The target was a bacterial thioesterase domain-containing protein.

Target sequence: MARDDGRPAHEMFDRDQASRTLGIALVSAGAGAAVARMRVTADMVNGHGMTHGGYVFLLADTAFALACNAAGPVTVAAGADITFLRPSTEGDELVATAAERASSGRSGVYDVTVTRDGDVIAEFRGRSRVISPGRPA

Starting nanobody, numbered sequentially along the chain: QVQLVQSGGGLVQAGGSLRLSCAASVRIEDLQSVGWYRQAPGKQRELVADIFYKGYGMYADSGKGRFTISRDNAKNTVYLQMNRLKPEDTAVYYCHALGWPGGGRSAWGQGTQVTVSS

Predicted structure:
Amino acid sequence: MARDDGRPAHEMFDRDQASRTLGIALVSAGAGAAVARMRVTADMVNGHGMTHGGYVFLLADTAFALACNAAGPVTVAAGADITFLRPSTEGDELVATAAERASSGRSGVYDVTVTRDGDVIAEFRGRSRVISPGRPA
Amino acid sequence: QVQLVQSGGGLVQAGGSLRLSCAASVRIEDLQSVGWYRQAPGKQRELVADIFYKGYGMYADSGKGRFTISRDNAKNTVYLQMNRLKPEDTAVYYCHALGWPGGGRSAWGQGTQVTVSS
């Protein structure tokens, strides 16, 4: 019976007040991957009705954190960058899809793609670092 | 670019099952993920299920426990098994692939109708 269902990520997410405040939902997490979603609300848009980039970044960062913590070792962000490709507006449902791209020792690289209706609106790369070792092999 | 060719779908009575297939023109392992969205009339497309390059399957709540995503890497094909179908599952189902940054961004299949009669 596989127990690799992303329980550490779910437990971390249950304590994530920032995500709860924004209505970010965890769709699934496990095996170095995660999907999270967020509906753009009126509180998230600028005077032109476009989503402030910081909310798109936070959604992507949440998916990144879930992906890199899914296996259990405590893992934090060491850096990240985002490229905004298309705007979004109130009422849009944004989906962040995070997956491990590479790892070496305690360091990892994760790509997160943010989509609206399946079409890409932003690309995010997170660099992670394990700060609490997992169980010995 | 990535080509996605769908098959399966059709009309089924509530409680029945269908299997959707999606064949990709590239290796599934070279894509970040492949999965399905669905769109009911008058609604936005919504994610249904996704399978990542290492084989991990992910499910939206609407089909969790009823739907199973799987793949056959030798045939570059992803499958969505849909069991205990409900009229609310009636929609056009679109295969969707998400590429790594720099490779290809996303691709859509042609869509297939799934209709569940009550």
């Amino acid at each position: 019976m596989a127990r690799d269902d992303g329980r550490p990520a779910h437990e971390m997410f249950d304590r994530d007040q920032a995500s709860r405040t924004l209505g970010i939902a965890l769709v699934s997490a496990g095996a170095g991957a995660a999907v999270a979603r967020m509906r753009v609300t009126a509180d998230m848009v600028n005077g032109h009705g476009m989503t402030h980039g910081g909310y798109v970044f936070l959604l992507a960062d949440t998916a990144f954190a879930l992906a890199c913590n899914a296996a259990g070792p405590v893992t934090v962000a060491a850096g990240a960058d985002i490229t905004f490709l298309r705007p979004s507006t109130e009422g849009d449902e944004l989906v962040a899809t995070a997956a491990e791209r590479a790892s070496s020792g305690r360091s990892g690289v994760y790509d997160v793609t943010v989509t609206r209706d399946g079409d890409v609106i932003a690309e995010f790369r997170g660099r992670s670092r394990v700060i609490s070792p997992g169980r010995p092999a | 670019q990535v080509q996605l060719v769908q098959s399966g779908g059709g009309l089924v009575q509530a409680g029945g099952s269908l299997r959707l297939s999606c064949a990709a023109s590239v290796r599934i392992e070279d894509l970040q993920s492949v999965g399905w969205y669905r769109q009911a009339p008058g609604k936005q497309r919504e994610l249904v299920a996704d399978i990542f390059y290492k084989g991990y399957g992910m499910y939206a709540d609407s089909g969790k426990g009823r739907f199973t995503i799987s793949r056959d890497n030798a045939k570059n094909t992803v499958y969505l098994q849909m069991n205990r179908l409900k009229p609310e599952d009636t929609a056009v189902y679109y295969c969707h692939a998400l590429g790594w940054p720099g490779g290809g961004r996303s691709a859509w299949g042609q869509g297939t109708q799934v209709t569940v009669s009550s």

All structures and outcomes described here were computed, and none was measured.

The first mutant, Y53→F + K54→H + Y56→L, was predicted to have lower affinity than its parent, the starting nanobody. In the parent's CDR2, Y53 and Y56 hydrogen-bonded to the backbone of target E100 and A29, respectively, while K54 had no steady partner. Removing both hydroxyls may have mattered, but the mutant could not be placed reliably on the target, leaving the cause open.

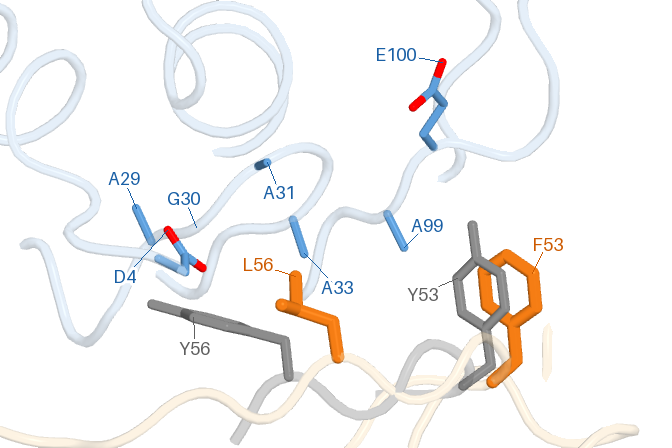
Y56→L and Y53→F near target A29, G30, A31 and E100, with old side chains in gray, new ones in orange and target residues in blue. Throughout, dashed lines are the polar contacts of just the one model drawn; the description keeps to bonds found in a majority of the models.

In simulations, K54→R + Y56→A + L98→I was predicted to bind less favorably than the parent. Alanine removed the ring that had covered target A29, G30 and A31, and isoleucine reshaped a CDR3 side chain resting on target T97 and T113. The binding position was again uncertain, and no single edit could be blamed.

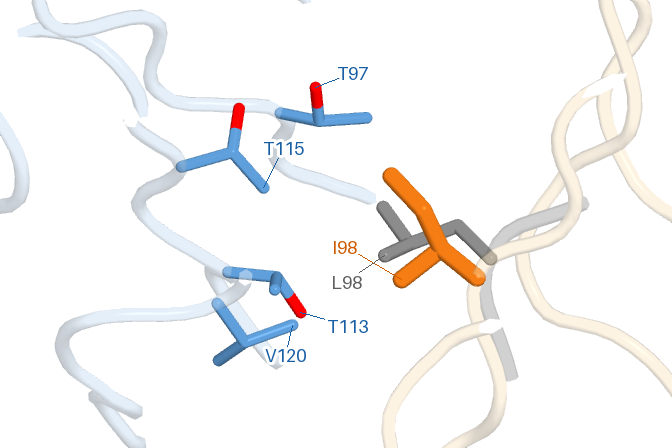
L98→I beside target T97, T113 and T115.

The predicted effect of Q32→K + K54→R on binding was favorable. In CDR1, Q32 had hydrogen-bonded to the backbone of target D111. The longer lysine kept that bond, added others to the target's T97 backbone and T113, and lay against its A99. Previously unengaged, position 54 now formed a salt bridge with target E100. Either edit could have contributed, and both passed into the new parent.

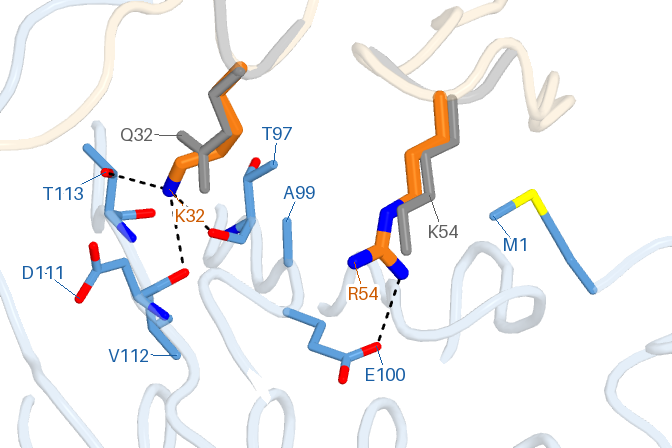
Q32→K and K54→R among target T97, A99, E100, D111 and T113.

Much weaker binding was computed for S33→F + F52→N + Y59→F. Binder S33 and Y59 had only grazed the target, whereas F52 in CDR2 covered target A33, V35, T97 and A99. Losing that cover was a plausible cause, as was crowding by the new ring at 33, but the model gave no dependable arrangement to check.

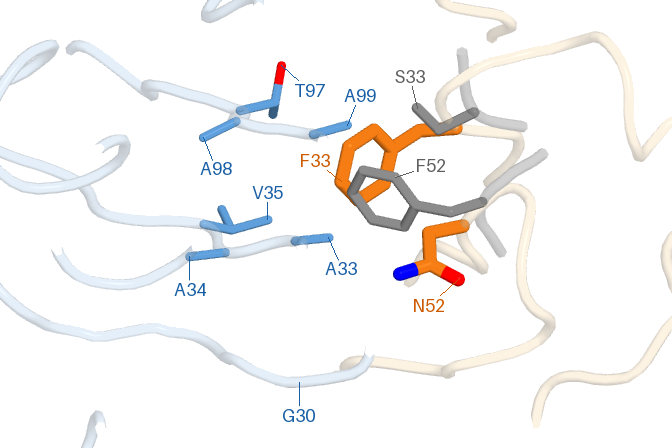
F52→N and S33→F near target A33, V35, T97 and A99.

With the parent as baseline, F52→N alone lowered predicted affinity. Asparagine only brushed target A33, and binder K32 lost its packing against target A99 while gaining some against T97. A small polar group seemed a poor substitute for a ring on this largely nonpolar strand surface. The loss was smaller than in the preceding mutant, suggesting that the other edits there had added to it.

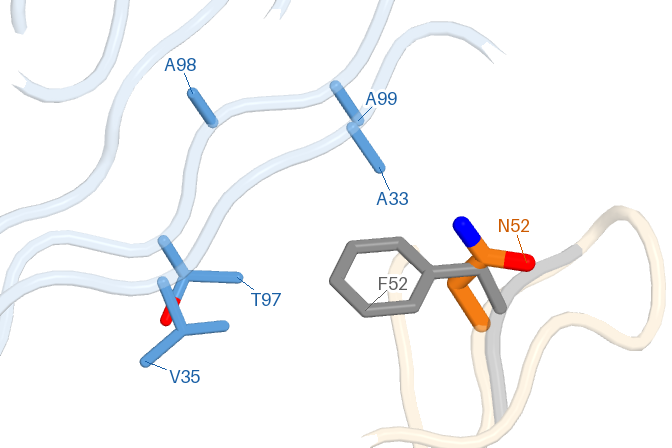
F52→N opposite target A33, V35, T97 and A99.

The K32→M mutant was expected from simulations to bind about as favorably as the parent. Methionine gave up lysine's hydrogen bonds but lay along target T97, A98 and A99, and the backbone of binder G102 gained a bond to target E123. These contacts apparently compensated, so a positive charge did not seem essential at 32. The parent kept lysine.

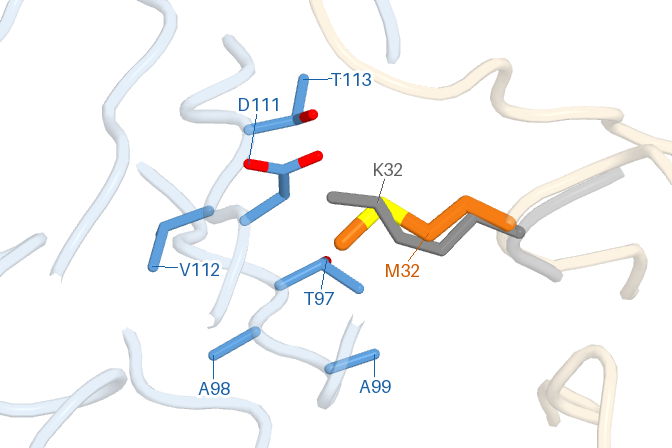
K32→M beside target T97, A98, A99, D111 and T113.

The modelled effect of Y53→L was detrimental. Tyrosine had hydrogen-bonded to the backbone of target E100, whereas leucine, shorter and without a donor, found no lasting contact. A new bond from binder Y56 to the target's G30 backbone evidently did not make up the difference.

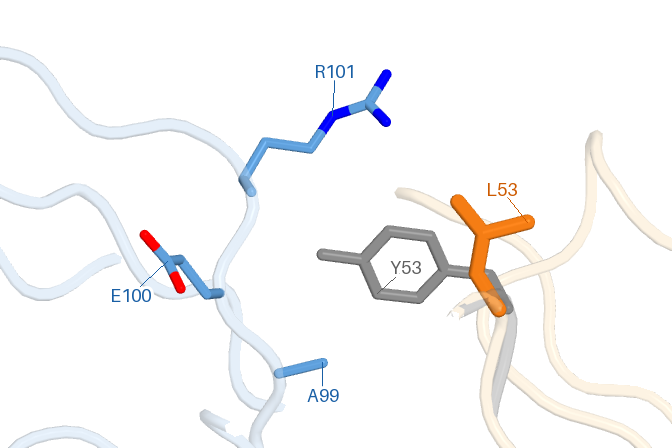
Y53→L near target A99, E100 and R101.

Tighter binding was computed for S33→N + M58→L + G104→A. In CDR2, leucine retained methionine's contacts with target S28, A29, A33 and A34 but left V35, which framework L47 picked up. Binder N33 still only skimmed target T97, position 104 in CDR3 stayed unengaged, and binder Y56 lost its hold on target A29. The contacts did not clearly explain the gain, and all three edits were carried forward.

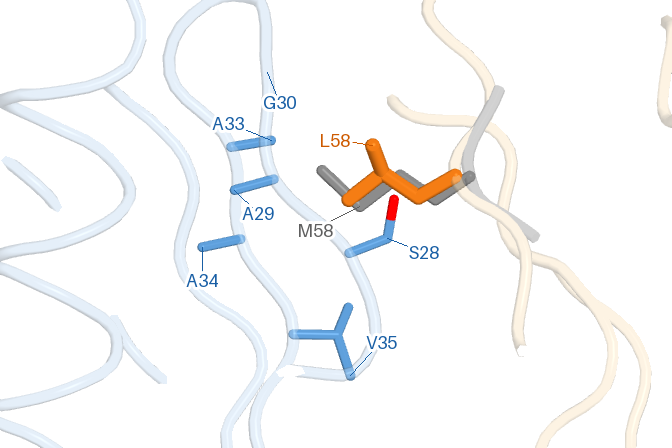
M58→L beside target S28, A29, A33, A34 and V35.

Against this new parent, F52→S + R105→Q reduced predicted affinity. Serine kept only a faint contact with target A33, where the ring had also covered T97 and A99. In CDR3, glutamine lost arginine's marginal contacts with target L85 and V120. Given the result with asparagine, losing the ring was the likelier cause.

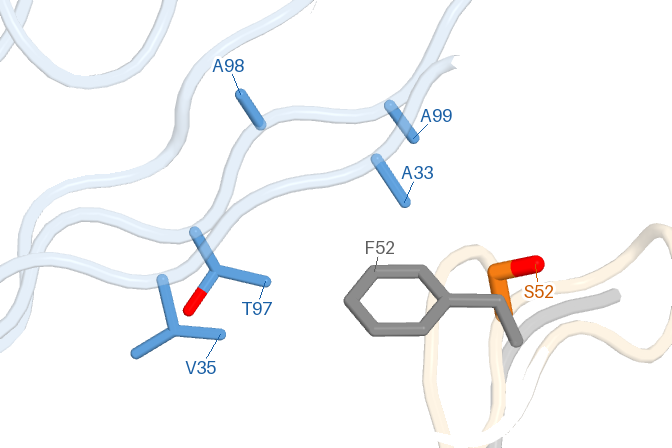
F52→S opposite target A33, T97 and A99.

The Y53→I + Y56→I + S106→D mutant was predicted to bind less favorably than the parent. Binder I53 lost the bond to target E100, as leucine had, while I56 preserved contact with target G30 and A31. In CDR3, D106 rested against target V120 but brought a negative charge close to target D119. The missing bond and charge repulsion were both plausible costs.

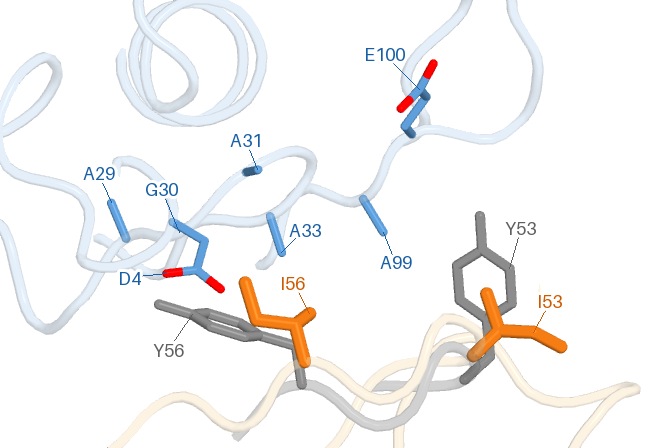
Y56→I and Y53→I near target G30, A31 and E100.

The predicted effect of W100→Y was strongly detrimental. This CDR3 tryptophan had spanned target A99, R101 and D111. Tyrosine gained a hydrogen bond to R101 but contacted only that residue, suggesting that the indole's broad surface was worth much more than the added bond.

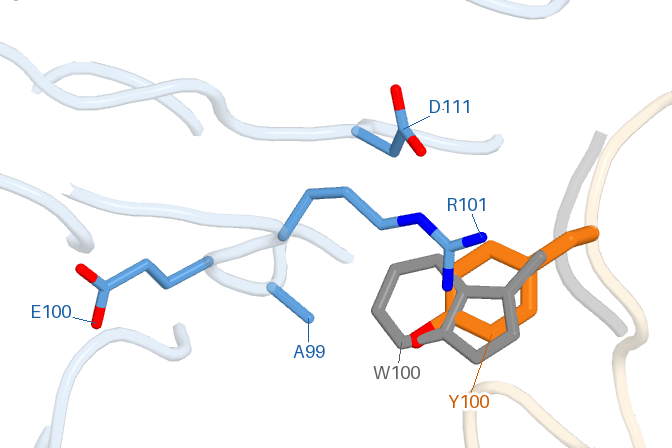
W100→Y beside target A99, R101 and D111.

Computed binding was tighter for Y56→T. Tyrosine had by now been left resting against target G30 and A31 without a hydrogen bond. Threonine stayed against G30 and bonded to the A31 backbone, probably because its hydroxyl sat at a suitable reach for this small-residue turn. This mutant became the parent.

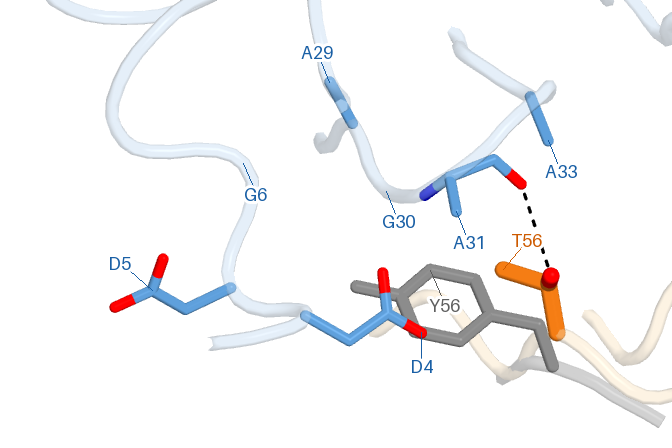
Y56→T beside target G30 and A31.

Relative to that parent, D50→R sharply lowered predicted affinity. The CDR2 aspartate had scarcely met target V35, and arginine made no steady contact. Elsewhere, framework W108 lost its packing and backbone hydrogen bond with target D117, although binder R105 gained a salt bridge to target E123. The larger, oppositely charged side chain may have shifted how the nanobody sat.

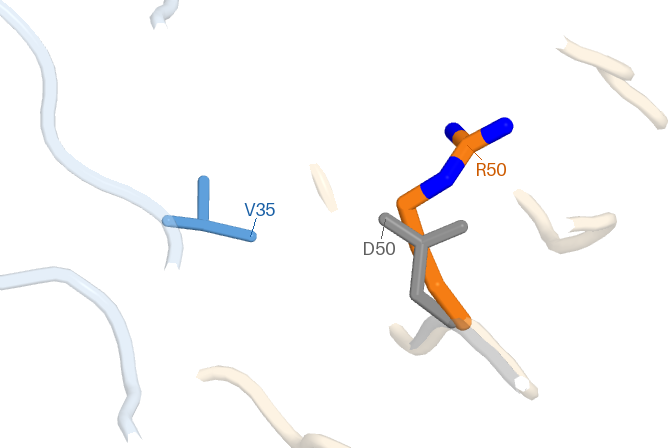
D50→R near target V35.

Modelled binding of R54→S + T56→I + L58→I was far less favorable than the parent's. Serine dropped the salt bridge to target E100, and I56 lost the bond to the target's A31 backbone. Binder I58 exchanged target A33 and A34 for V35, and binder W108 again left target D117. The losses probably added up, but their shares were unresolved.

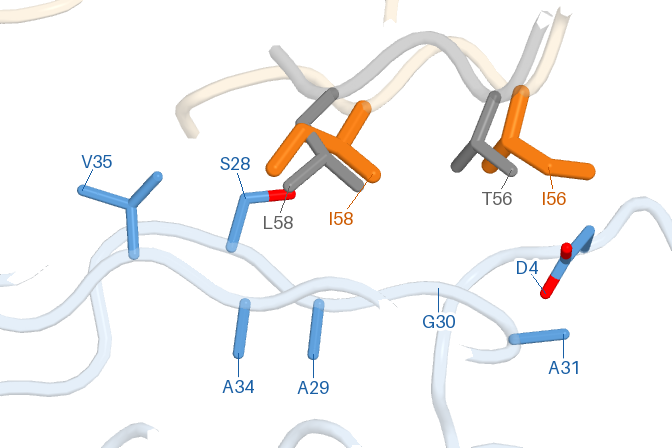
L58→I and T56→I near target S28, A29, G30, A31, A34 and V35.

The computed effect of L58→I + P101→S was detrimental. Isoleucine again abandoned target A33 and A34 for V35. In CDR3, serine replaced proline's packing against target D111 with hydrogen bonds and stayed against E123. Binder K32 traded its backbone bond to target D111 for a salt bridge, and binder W108 lost its bond to target D117. Poorer fit at 58 or a looser CDR3 may have outweighed the new polar contacts.

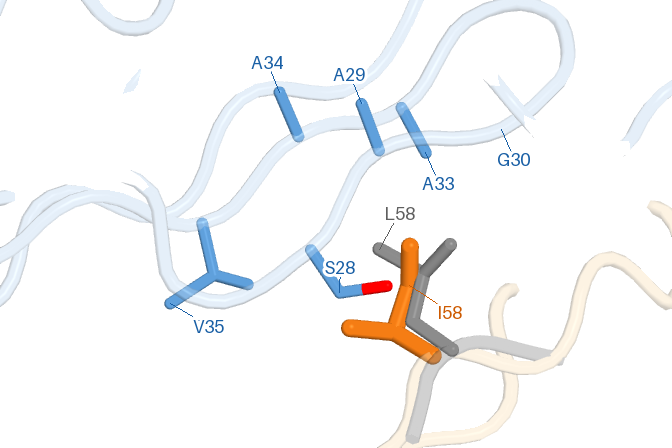
L58→I beside target S28, A29, A33, A34 and V35.

The best design was therefore the Y56→T mutant, which carried Q32→K + S33→N + K54→R + Y56→T + M58→L + G104→A. It had a confidently modelled interface and was predicted to bind far better than the starting nanobody.

Final sequence: QVQLVQSGGGLVQAGGSLRLSCAASVRIEDLKNVGWYRQAPGKQRELVADIFYRGTGLYADSGKGRFTISRDNAKNTVYLQMNRLKPEDTAVYYCHALGWPGGARSAWGQGTQVTVSS

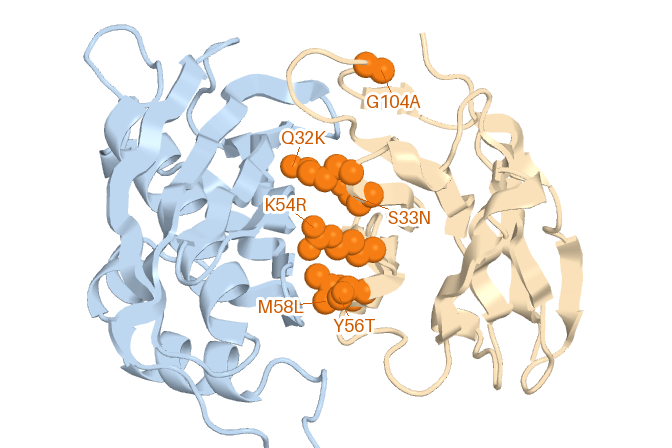
The whole final complex, with the target in pale blue, the binder in pale orange and side chains that differed from the start as orange spheres.

The predictions favored broad coverage of the target's strands around A33, T97 and A99, with polar contacts along the edges. Single edits supported tryptophan at binder 100, phenylalanine at 52, tyrosine at 53 for the target's E100 backbone, and threonine at 56 for its A31 backbone. Position 32 accepted either of two long side chains, lysine or methionine. Arginine at 54, paired with target E100, and leucine at 58 were favored only alongside other edits. Binder L98, P101 and W108 completed the surface, and several mutants with weaker predicted binding loosened W108 from target D117.

The predictions argued against smaller side chains at binder 52 or 100, aliphatic ones at 53, and arginine at 50. With less certainty, they also disfavored isoleucine at 58 and an acid at 106, next to target D119.